A phenylalanine forms the very last residue of nucleoid-associated protein Cgl0243/cg0297 from Corynebacterium glutamicum, capping a glycine-rich tail. That tail and the nearby helices made up the site for an antibody Fv.

Target: MTQPDMSQILAQAQQMQAQLQAAQQEILATTVVGNAGNGLVTVTMAGNGEVSAVTVDPKVVDPEDVETLQDLLLGAFKDAHNKVANVAEEKMGPLSQGMGGLF

Starting Fv: VH: QVQLVQSGGEVKKPGASVKVSCKASGYTFTDYIISWVRQAPGQGLEWMGWINPKNGETKYAQKVQGRVSMTIDTHTSTANMELRSLRSDDTAVYYCAKGGSLGGKFGSKGDLSVWGQGTTVTVSS VL: DVVMTQSPLSLPVTLGQPASISCRSSQSLQIGIFPDPLSWFQQRPGQSPRRLIYKASTRDSGVPDRFSGSGSGTDFTLKISRVEAEDVGVYYCMQSLYFPVTFGGGTKVEIK

Modelled complex:
């Protein structure tokens, strides 16, 4: 039984690393919008978790009901977080399913 | 308590082979990667490869590719590493280590949570 | 291969004082919001390595809280808030995202 050529092993490793780097860049370039209350509160989040915007509908700004606003904010952040996590899984999933790569 | 217990030290001549065993206890052996790392005297750590104990799949570092074989005996919860065609620069302490879960993602499989005590292999003429 | 560069190579420190060890990766280890697969190990004289930190900042079970890890992407730091005599040894960072798994060259911590 012949062993794989060392050149072929190196080329395959280099291709996998390039695909991983490309996936890292695609994830980083992603922007998602987390949502709560059908748009009453939104959070704009980059693929690395950085938040760039929060919107709050004035209807939920009520000093006598701060708990509803807090719940909506928490929901919007969680939704944004889940969306970027799903993007990472989508971009990285095919790379992790193959020949049991280390990542 | 997770524990990895390795076989005793060995003295070998150039051109010979060595087999180091690593018996695991305290966890579900087939759920976690086993990795092998060596350390030449006075030097840093060098990753050699890993094995999936559920299906026997391996990946080896380029430097030892073609000379190393890693195997699993699920009956005894033992991982074995054989290094052939020994050279003097293979003199090192050889460690097995418990890796990440087989379901791990994004680099977690290759982590090294628990290490064996090490096996000294000396290659001299 | 991803090169892990540690500094300093030798770190003499006074008991009770803080210590800081740097590790730089030649490739970013960041995968979106997931923890960076960067670990820190301690090797006391004559012993096998022991994991201190994994996922860049998660302290392993039984590791004293004077140890902390931080950083992301390419730049990582291990800190010891107050060095104790038992902290003498060599410290290694390790990345496990890219094949092959690679370690830093080590930082020897000793009491001066």
């Amino acid at each position: 039984m012949t062993q794989p050529d060392m050149s072929q092993i190196l080329a395959q490793a280099q291709q996998m690393q390039a695909q991983l780097q490309a996936a890292q860049q695609e994830i980083l370039a992603t922007t998602v919008v987390g949502n709560a209350g059908n748009g009453l509160v939104t959070v704009t989040m980059a693929g690395n978790g950085e938040v760039s915007a929060v919107t709050v509908d004035p209807k939920v700004v009520d000093p006598e009901d701060v708990e509803t606003l807090q719940d909506l904010l928490l929901g919007a952040f969680k939704d944004a977080h889940n969306k970027v996590a799903n993007v990472a899984e989508e971009k990285m999933g095919p790379l992790s399913q193959g020949m049991g790569g280390l990542f | 308590q997770v524990q990895l217990v390795q076989s005793g030290g060995e003295v070998k001549k150039p051109g010979a082979s060595v087999k180091v065993s690593c018996k695991a206890s305290g966890y579900t052996f087939t759920d976690y990667i086993i990795s092998w790392v060596r350390q030449a005297p006075g030097q840093g750590l060098e990753w050699m490869g890993w094995i999936n104990p559920k299906n026997g799949e391996t990946k080896y570092a380029q430097k030892v590719q073609g000379r190393v074989s890693m195997t699993i005996d699920t009956h005894t919860s033992t991982a074995n590493m054989e290094l052939r065609s020994l050279r003097s620069d293979d003199t090192a302490v050889y460690y097995c280590a418990k890796g990440g879960s087989l379901g791990g993602k994004f680099g977690s499989k290759g982590d090294l949570s628990v290490w064996g005590q090490g096996t000294t292999v000396t290659v001299s003429s | 291969d991803v090169v892990m560069t540690q500094s300093p190579l030798s770190l003499p420190v006074t008991l009770g004082q803080p210590a800081s060890i740097s590790c730089r990766s030649s490739q970013s280890l960041q995968i979106g919001i997931f923890p960076d697969p960067l670990s820190w190990f301690q090797q006391r004289p004559g012993q096998s390595p022991r994991r201190l930190i994994y996922k860049a900042s998660t302290r392993d079970s039984g590791v004293p809280d004077r140890f902390s890890g931080s950083g992301s992407g390419t730049d990582f730091t291990l800190k010891i808030s107050r060095v104790e005599a038992e902290d003498v040894g060599v410290y290694y960072c390790m990345q496990s995202l890219y094949f092959p798994v690679t370690f830093g060259g080590g930082t020897k911590v000793e009491i001066k």

All structures and effects here were predicted and assessed at the interface by computer, not measured. Numbering runs sequentially along each chain, not by an antibody scheme. Fv residues are marked heavy-chain or light-chain, and their contact partners belong to the target.

## Step 1: light-chain V101D

Light-chain V101D was predicted to weaken binding. The CDR-L3 valine had made no steady contact, and the aspartate variant had no reliable pose. A charge near the target's hydrophobic L102 may have been costly.

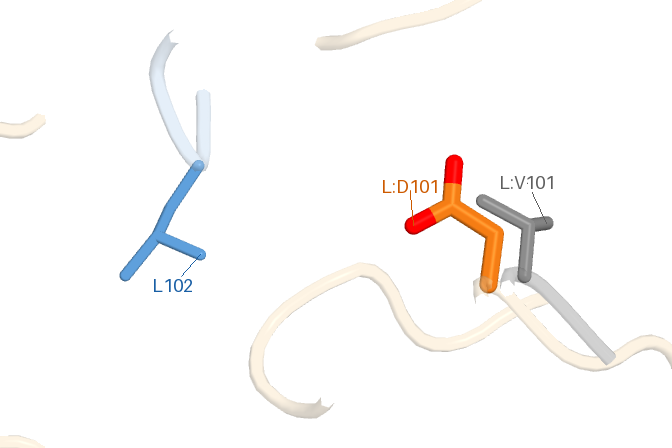
Light-chain V101D near target L102, with the old side chain gray, the new one orange and the target blue. In every panel, a dashed line is a polar contact in that particular model; the discussion ignores those that don't recur across predictions.

## Step 2: heavy-chain F106E and G107D

Heavy-chain F106E with G107D gave a poorer predicted binder. In CDR-H3, the phenylalanine had rested against E89 and M92, while the glycine grazed L102 and F103. The variant's placement was uncertain, but carboxylates would plausibly suit neither the acidic E89 nor its nonpolar neighbors.

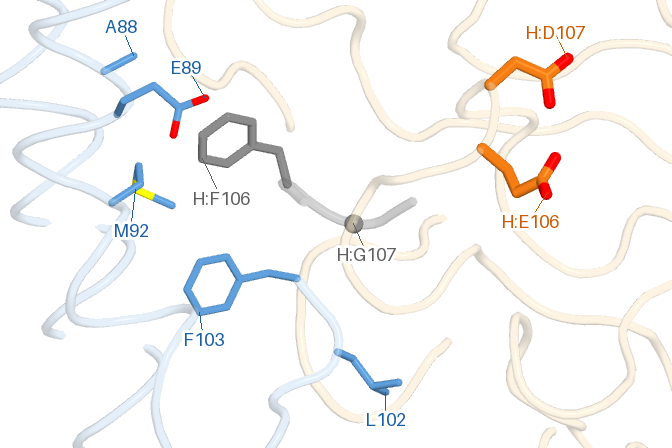
Heavy-chain F106E and G107D overlaid on the earlier pose, near target E89, M92, L102 and F103.

## Step 3: light-chain L29A and G32A

The light-chain pair L29A and G32A was strongly disfavored by the calculation. In CDR-L1, the leucine had only brushed Q24, and the glycine I27, G47 and N48. No dependable pose emerged. Glycine allows backbone angles that alanine resists, so the loop may have changed shape, though neither replacement was tested alone.

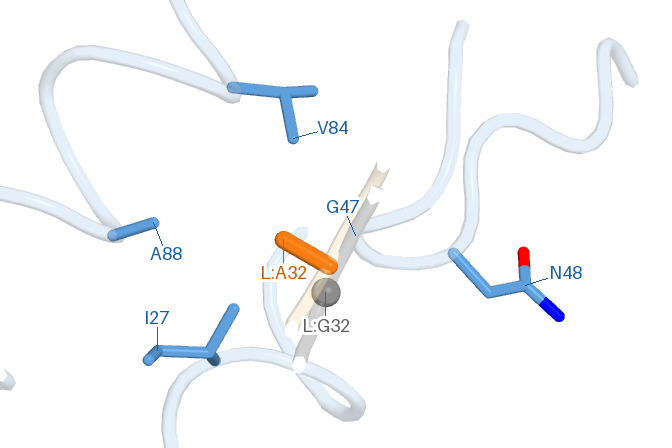
Light-chain G32A near target I27, G47 and N48.

## Step 4: light-chain L29Q

Light-chain L29Q was predicted to strengthen binding. Glutamine touched Q24 as faintly as leucine had, so the contacts did not explain the gain. This variant became the running best.

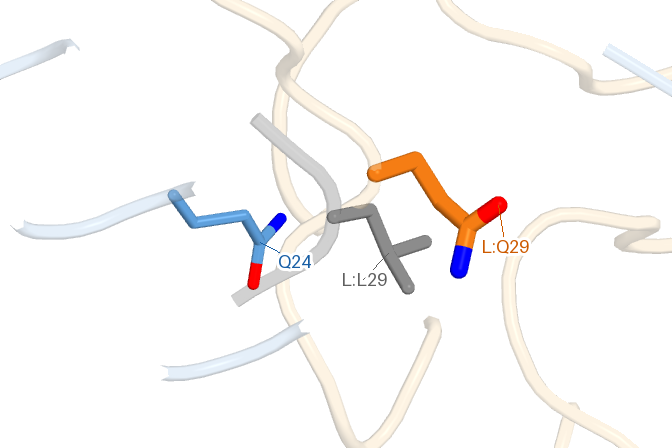
Light-chain L29Q beside target Q24.

## Step 5: heavy-chain F106Y

Heavy-chain F106Y was predicted to diminish binding sharply. The phenylalanine had lain against E89 and M92, and adding just a hydroxyl left the complex without a trustworthy pose. This suggested a spot with little tolerance for extra length or polarity.

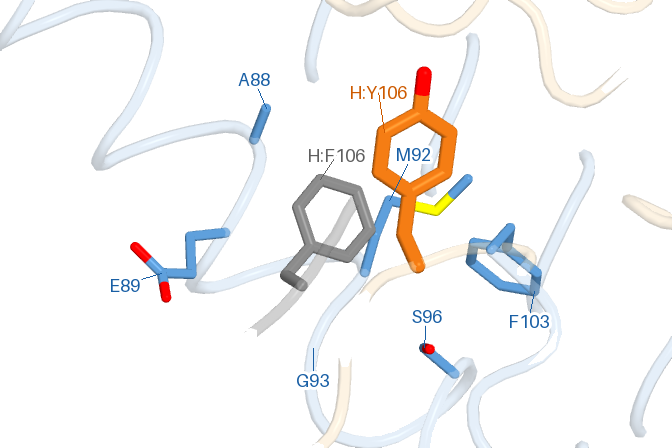
Heavy-chain F106Y overlaid on the earlier pose, near target E89, M92 and F103.

## Step 6: heavy-chain I33L and light-chain G32Q

Combining heavy-chain I33L with light-chain G32Q produced a much poorer predicted binder. The CDR-H1 isoleucine had skimmed M99, the glycine had sat near I27, G47 and N48, and the new contacts could not be established. As in step 3, a side chain in place of this glycine may have disturbed CDR-L1, but another replacement again clouded the cause.

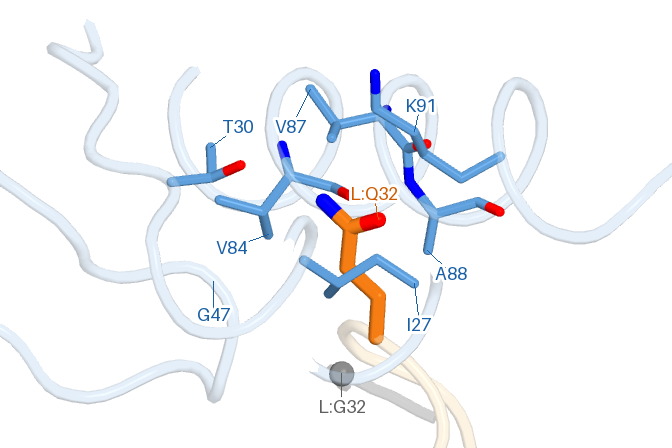
Light-chain G32Q overlaid on the earlier pose, near target I27, G47 and V84.

## Step 7: light-chain F34Y

Light-chain F34Y left predicted binding essentially unchanged. Phenylalanine had packed against A85 and A88. Tyrosine kept A88 and hydrogen-bonded to E89 but lost A85, apparently an even trade. It was not kept.

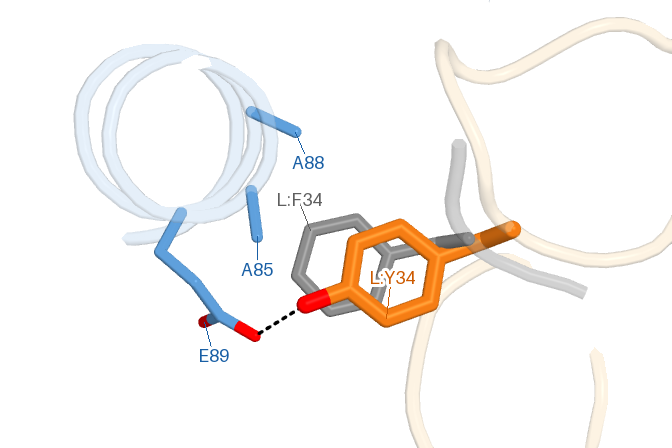
Light-chain F34Y beside target A85, A88 and E89.

## Step 8: light-chain I33V and F34L

Together, light-chain I33V and F34L were predicted to boost binding. Valine retained the isoleucine's packing against N48, H81, V84 and A85, and its backbone now hydrogen-bonded to that of G47. Leucine kept the ring's contacts with A85 and A88 and also reached E89.

Smaller aliphatic side chains may have let CDR-L1 settle closer to this alanine-bearing helix, though their contributions could not be separated. Both were carried into the new running best.

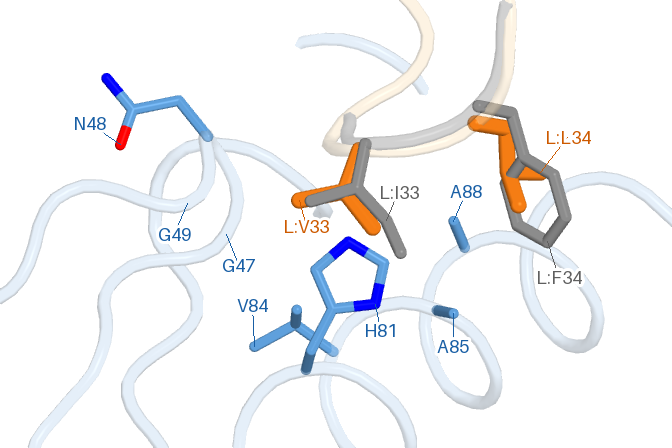
Light-chain I33V and F34L against target G47, N48, H81, V84, A85 and A88.

## Step 9: heavy-chain G110V

The calculation strongly disfavored heavy-chain G110V. The CDR-H3 glycine had made only glancing contact with F103, and the valine variant could not be placed reliably. A branched side chain may have strained the loop as it then stood.

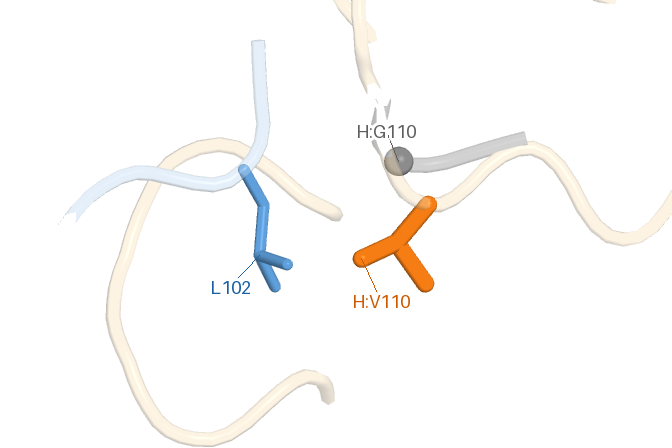
Heavy-chain G110V overlaid on the earlier pose, near target L102.

## Step 10: heavy-chain F106T and G110V

Heavy-chain F106T with G110V was predicted to weaken binding greatly. In the running best, the phenylalanine packed against M92 and F103, a surface that small, polar threonine would struggle to cover. The pose was doubtful, however, and G110V alone had already caused a large drop, so threonine's share was unknown.

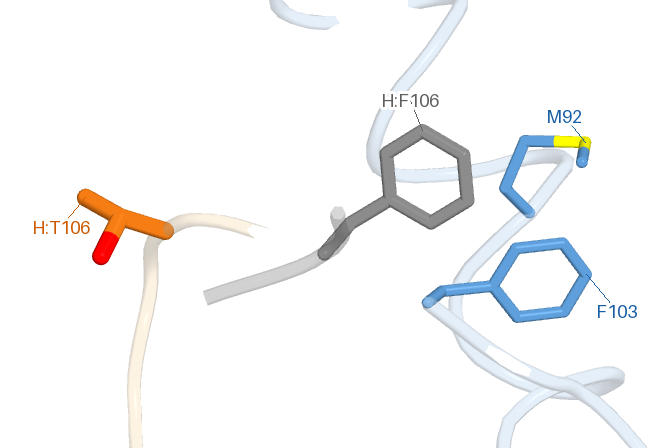
Heavy-chain F106T overlaid on the earlier pose, near target M92 and F103.

## Step 11: heavy-chain K105L and light-chain L97V

Heavy-chain K105L plus light-chain L97V made a far poorer predicted binder. The lysine, salt-bridged to E89 at the start, by now only grazed E89 and F103, while the leucine nestled against L20 and F103. No convincing pose remained. Shortening that hydrophobic contact or removing a positive charge near E89 could each have been responsible.

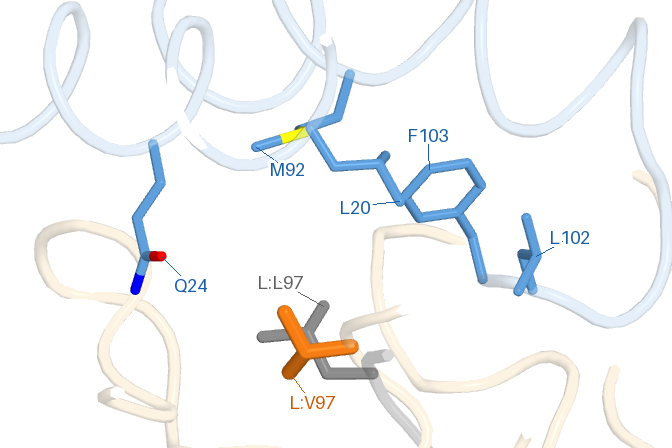
Light-chain L97V near target L20, M92, L102 and F103.

## Step 12: heavy-chain S108G and light-chain S28T

Heavy-chain S108G and light-chain S28T were jointly predicted to diminish binding steeply. The heavy-chain serine had scarcely met F103, whereas the light-chain serine had hydrogen-bonded through its backbone to Q24. With the variant's pose unresolved, either a looser CDR-H3 or a distorted CDR-L1 was plausible.

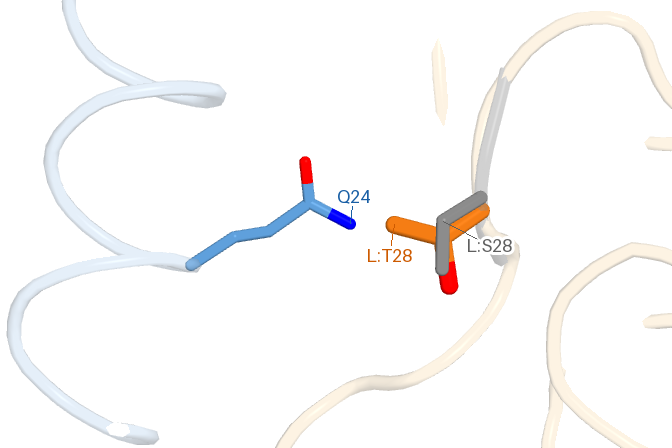
Light-chain S28T overlaid on the earlier pose, beside target Q24.

## Step 13: light-chain Y98V and V101S

Light-chain Y98V with V101S was disfavored by the calculation. The tyrosine had spanned Q17, L20, Q21 and Q24 and hydrogen-bonded to Q24, but valine reached only L20. Serine lost the light touch on L102.

The pose shifted too: light-chain Q27 gained a hydrogen bond to Q17, while light-chain S28 lost its backbone bond to Q24. Losing the tyrosine's broad coverage was the likelier cause, though it was not isolated.

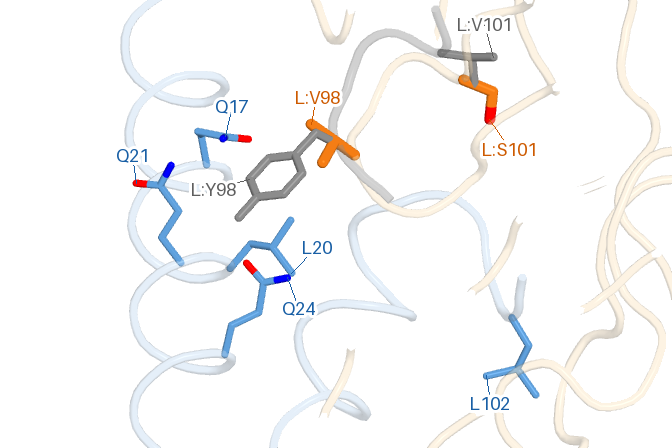
Light-chain Y98V and V101S with target Q17, L20, Q21, Q24 and L102.

## Step 14: heavy-chain E57I and light-chain V101P

Heavy-chain E57I with light-chain V101P made little difference to predicted binding. The CDR-H2 glutamate had packed against M99 and hydrogen-bonded to its backbone, and the valine had brushed L102. Neither new residue held a steady contact, so those interactions seemed dispensable unless something offset their loss. The running best stood.

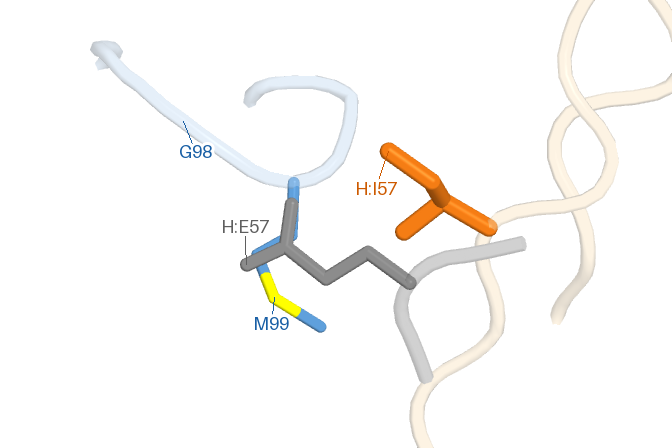
Heavy-chain E57I near target G98 and M99.

## Step 15: light-chain S28T

On its own, light-chain S28T was predicted to weaken binding severely, enough to account for step 12. The serine's bond to Q24 had used its backbone, which threonine shares, yet no reliable pose was found. Branching next to the backbone may have upset the loop geometry that presented this bond.

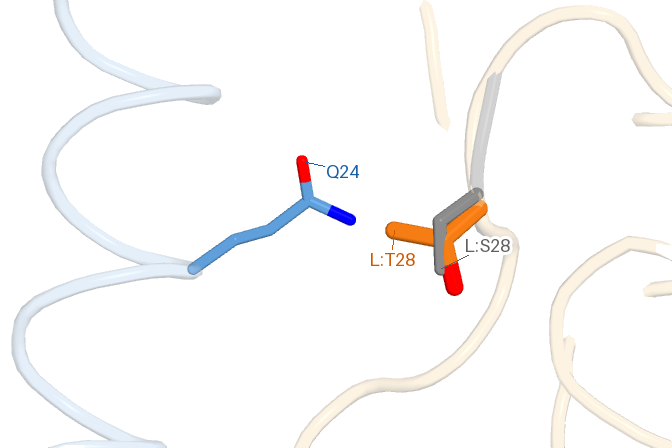
Light-chain S28T, as a single replacement, overlaid on the earlier pose beside target Q24.

## Step 16: heavy-chain G104E and G110V

Heavy-chain G104E with G110V was predicted to strengthen binding greatly. Valine packed against L102, where glycine had only skimmed F103. Neighboring heavy-chain K109 gained packing against L102, a backbone-to-backbone hydrogen bond with it, and a hydrogen bond to the G101 backbone.

Like the glycine it replaced, the glutamate made no steady target contact, yet it was the only difference from step 9. It may have favored a CDR-H3 shape that accommodated valine and faced the tail. G104E was never tested alone, and both replacements were kept.

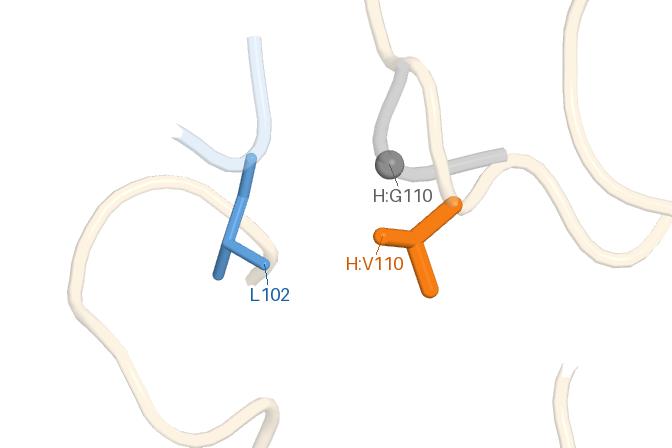
Heavy-chain G110V beside target L102.

## What the target wants from a binder

The step 16 design was best overall, a far better predicted binder than the start, with a confidently modelled interface. It carried light-chain L29Q, I33V and F34L and heavy-chain G104E and G110V.

Final Fv: VH: QVQLVQSGGEVKKPGASVKVSCKASGYTFTDYIISWVRQAPGQGLEWMGWINPKNGETKYAQKVQGRVSMTIDTHTSTANMELRSLRSDDTAVYYCAKGGSLGEKFGSKVDLSVWGQGTTVTVSS VL: DVVMTQSPLSLPVTLGQPASISCRSSQSQQIGVLPDPLSWFQQRPGQSPRRLIYKASTRDSGVPDRFSGSGSGTDFTLKISRVEAEDVGVYYCMQSLYFPVTFGGGTKVEIK

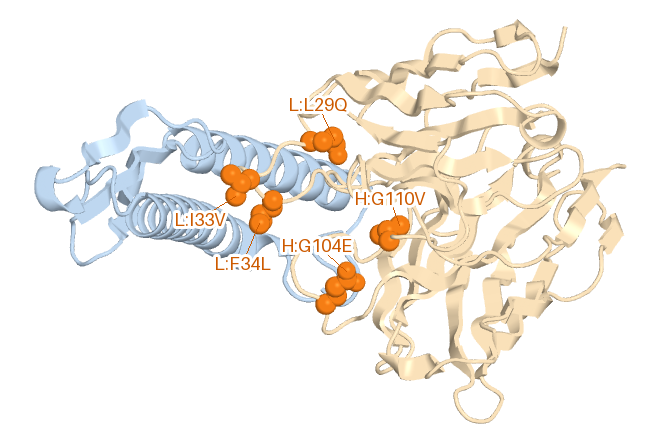
The final complex, with the target pale blue, the Fv pale orange and side chains that differ from the start as orange spheres.

At the target's tail, the predictions favored hydrophobic cover and backbone hydrogen bonds. Heavy-chain W50 and V110 and light-chain F99 and V101 surrounded L102, while heavy-chain F106 and light-chain L97 met F103. Heavy-chain K109 bonded to the backbone of S96, G98, G101 and L102.

Along the target's glutamine-rich helix, they favored the large, polar ring of light-chain Y98, with light-chain Q27 bonding to Q21 and the backbones of light-chain S28 and Q30 to Q24. Against H81 through E89, they favored compact aliphatic residues, light-chain V33 and L34.

The calculation argued against light-chain S28T and V101D and heavy-chain F106Y, and against heavy-chain G110V without G104E. Replacing light-chain G32 or shortening light-chain L97 or Y98 also looked risky, although those changes were tested only in combination.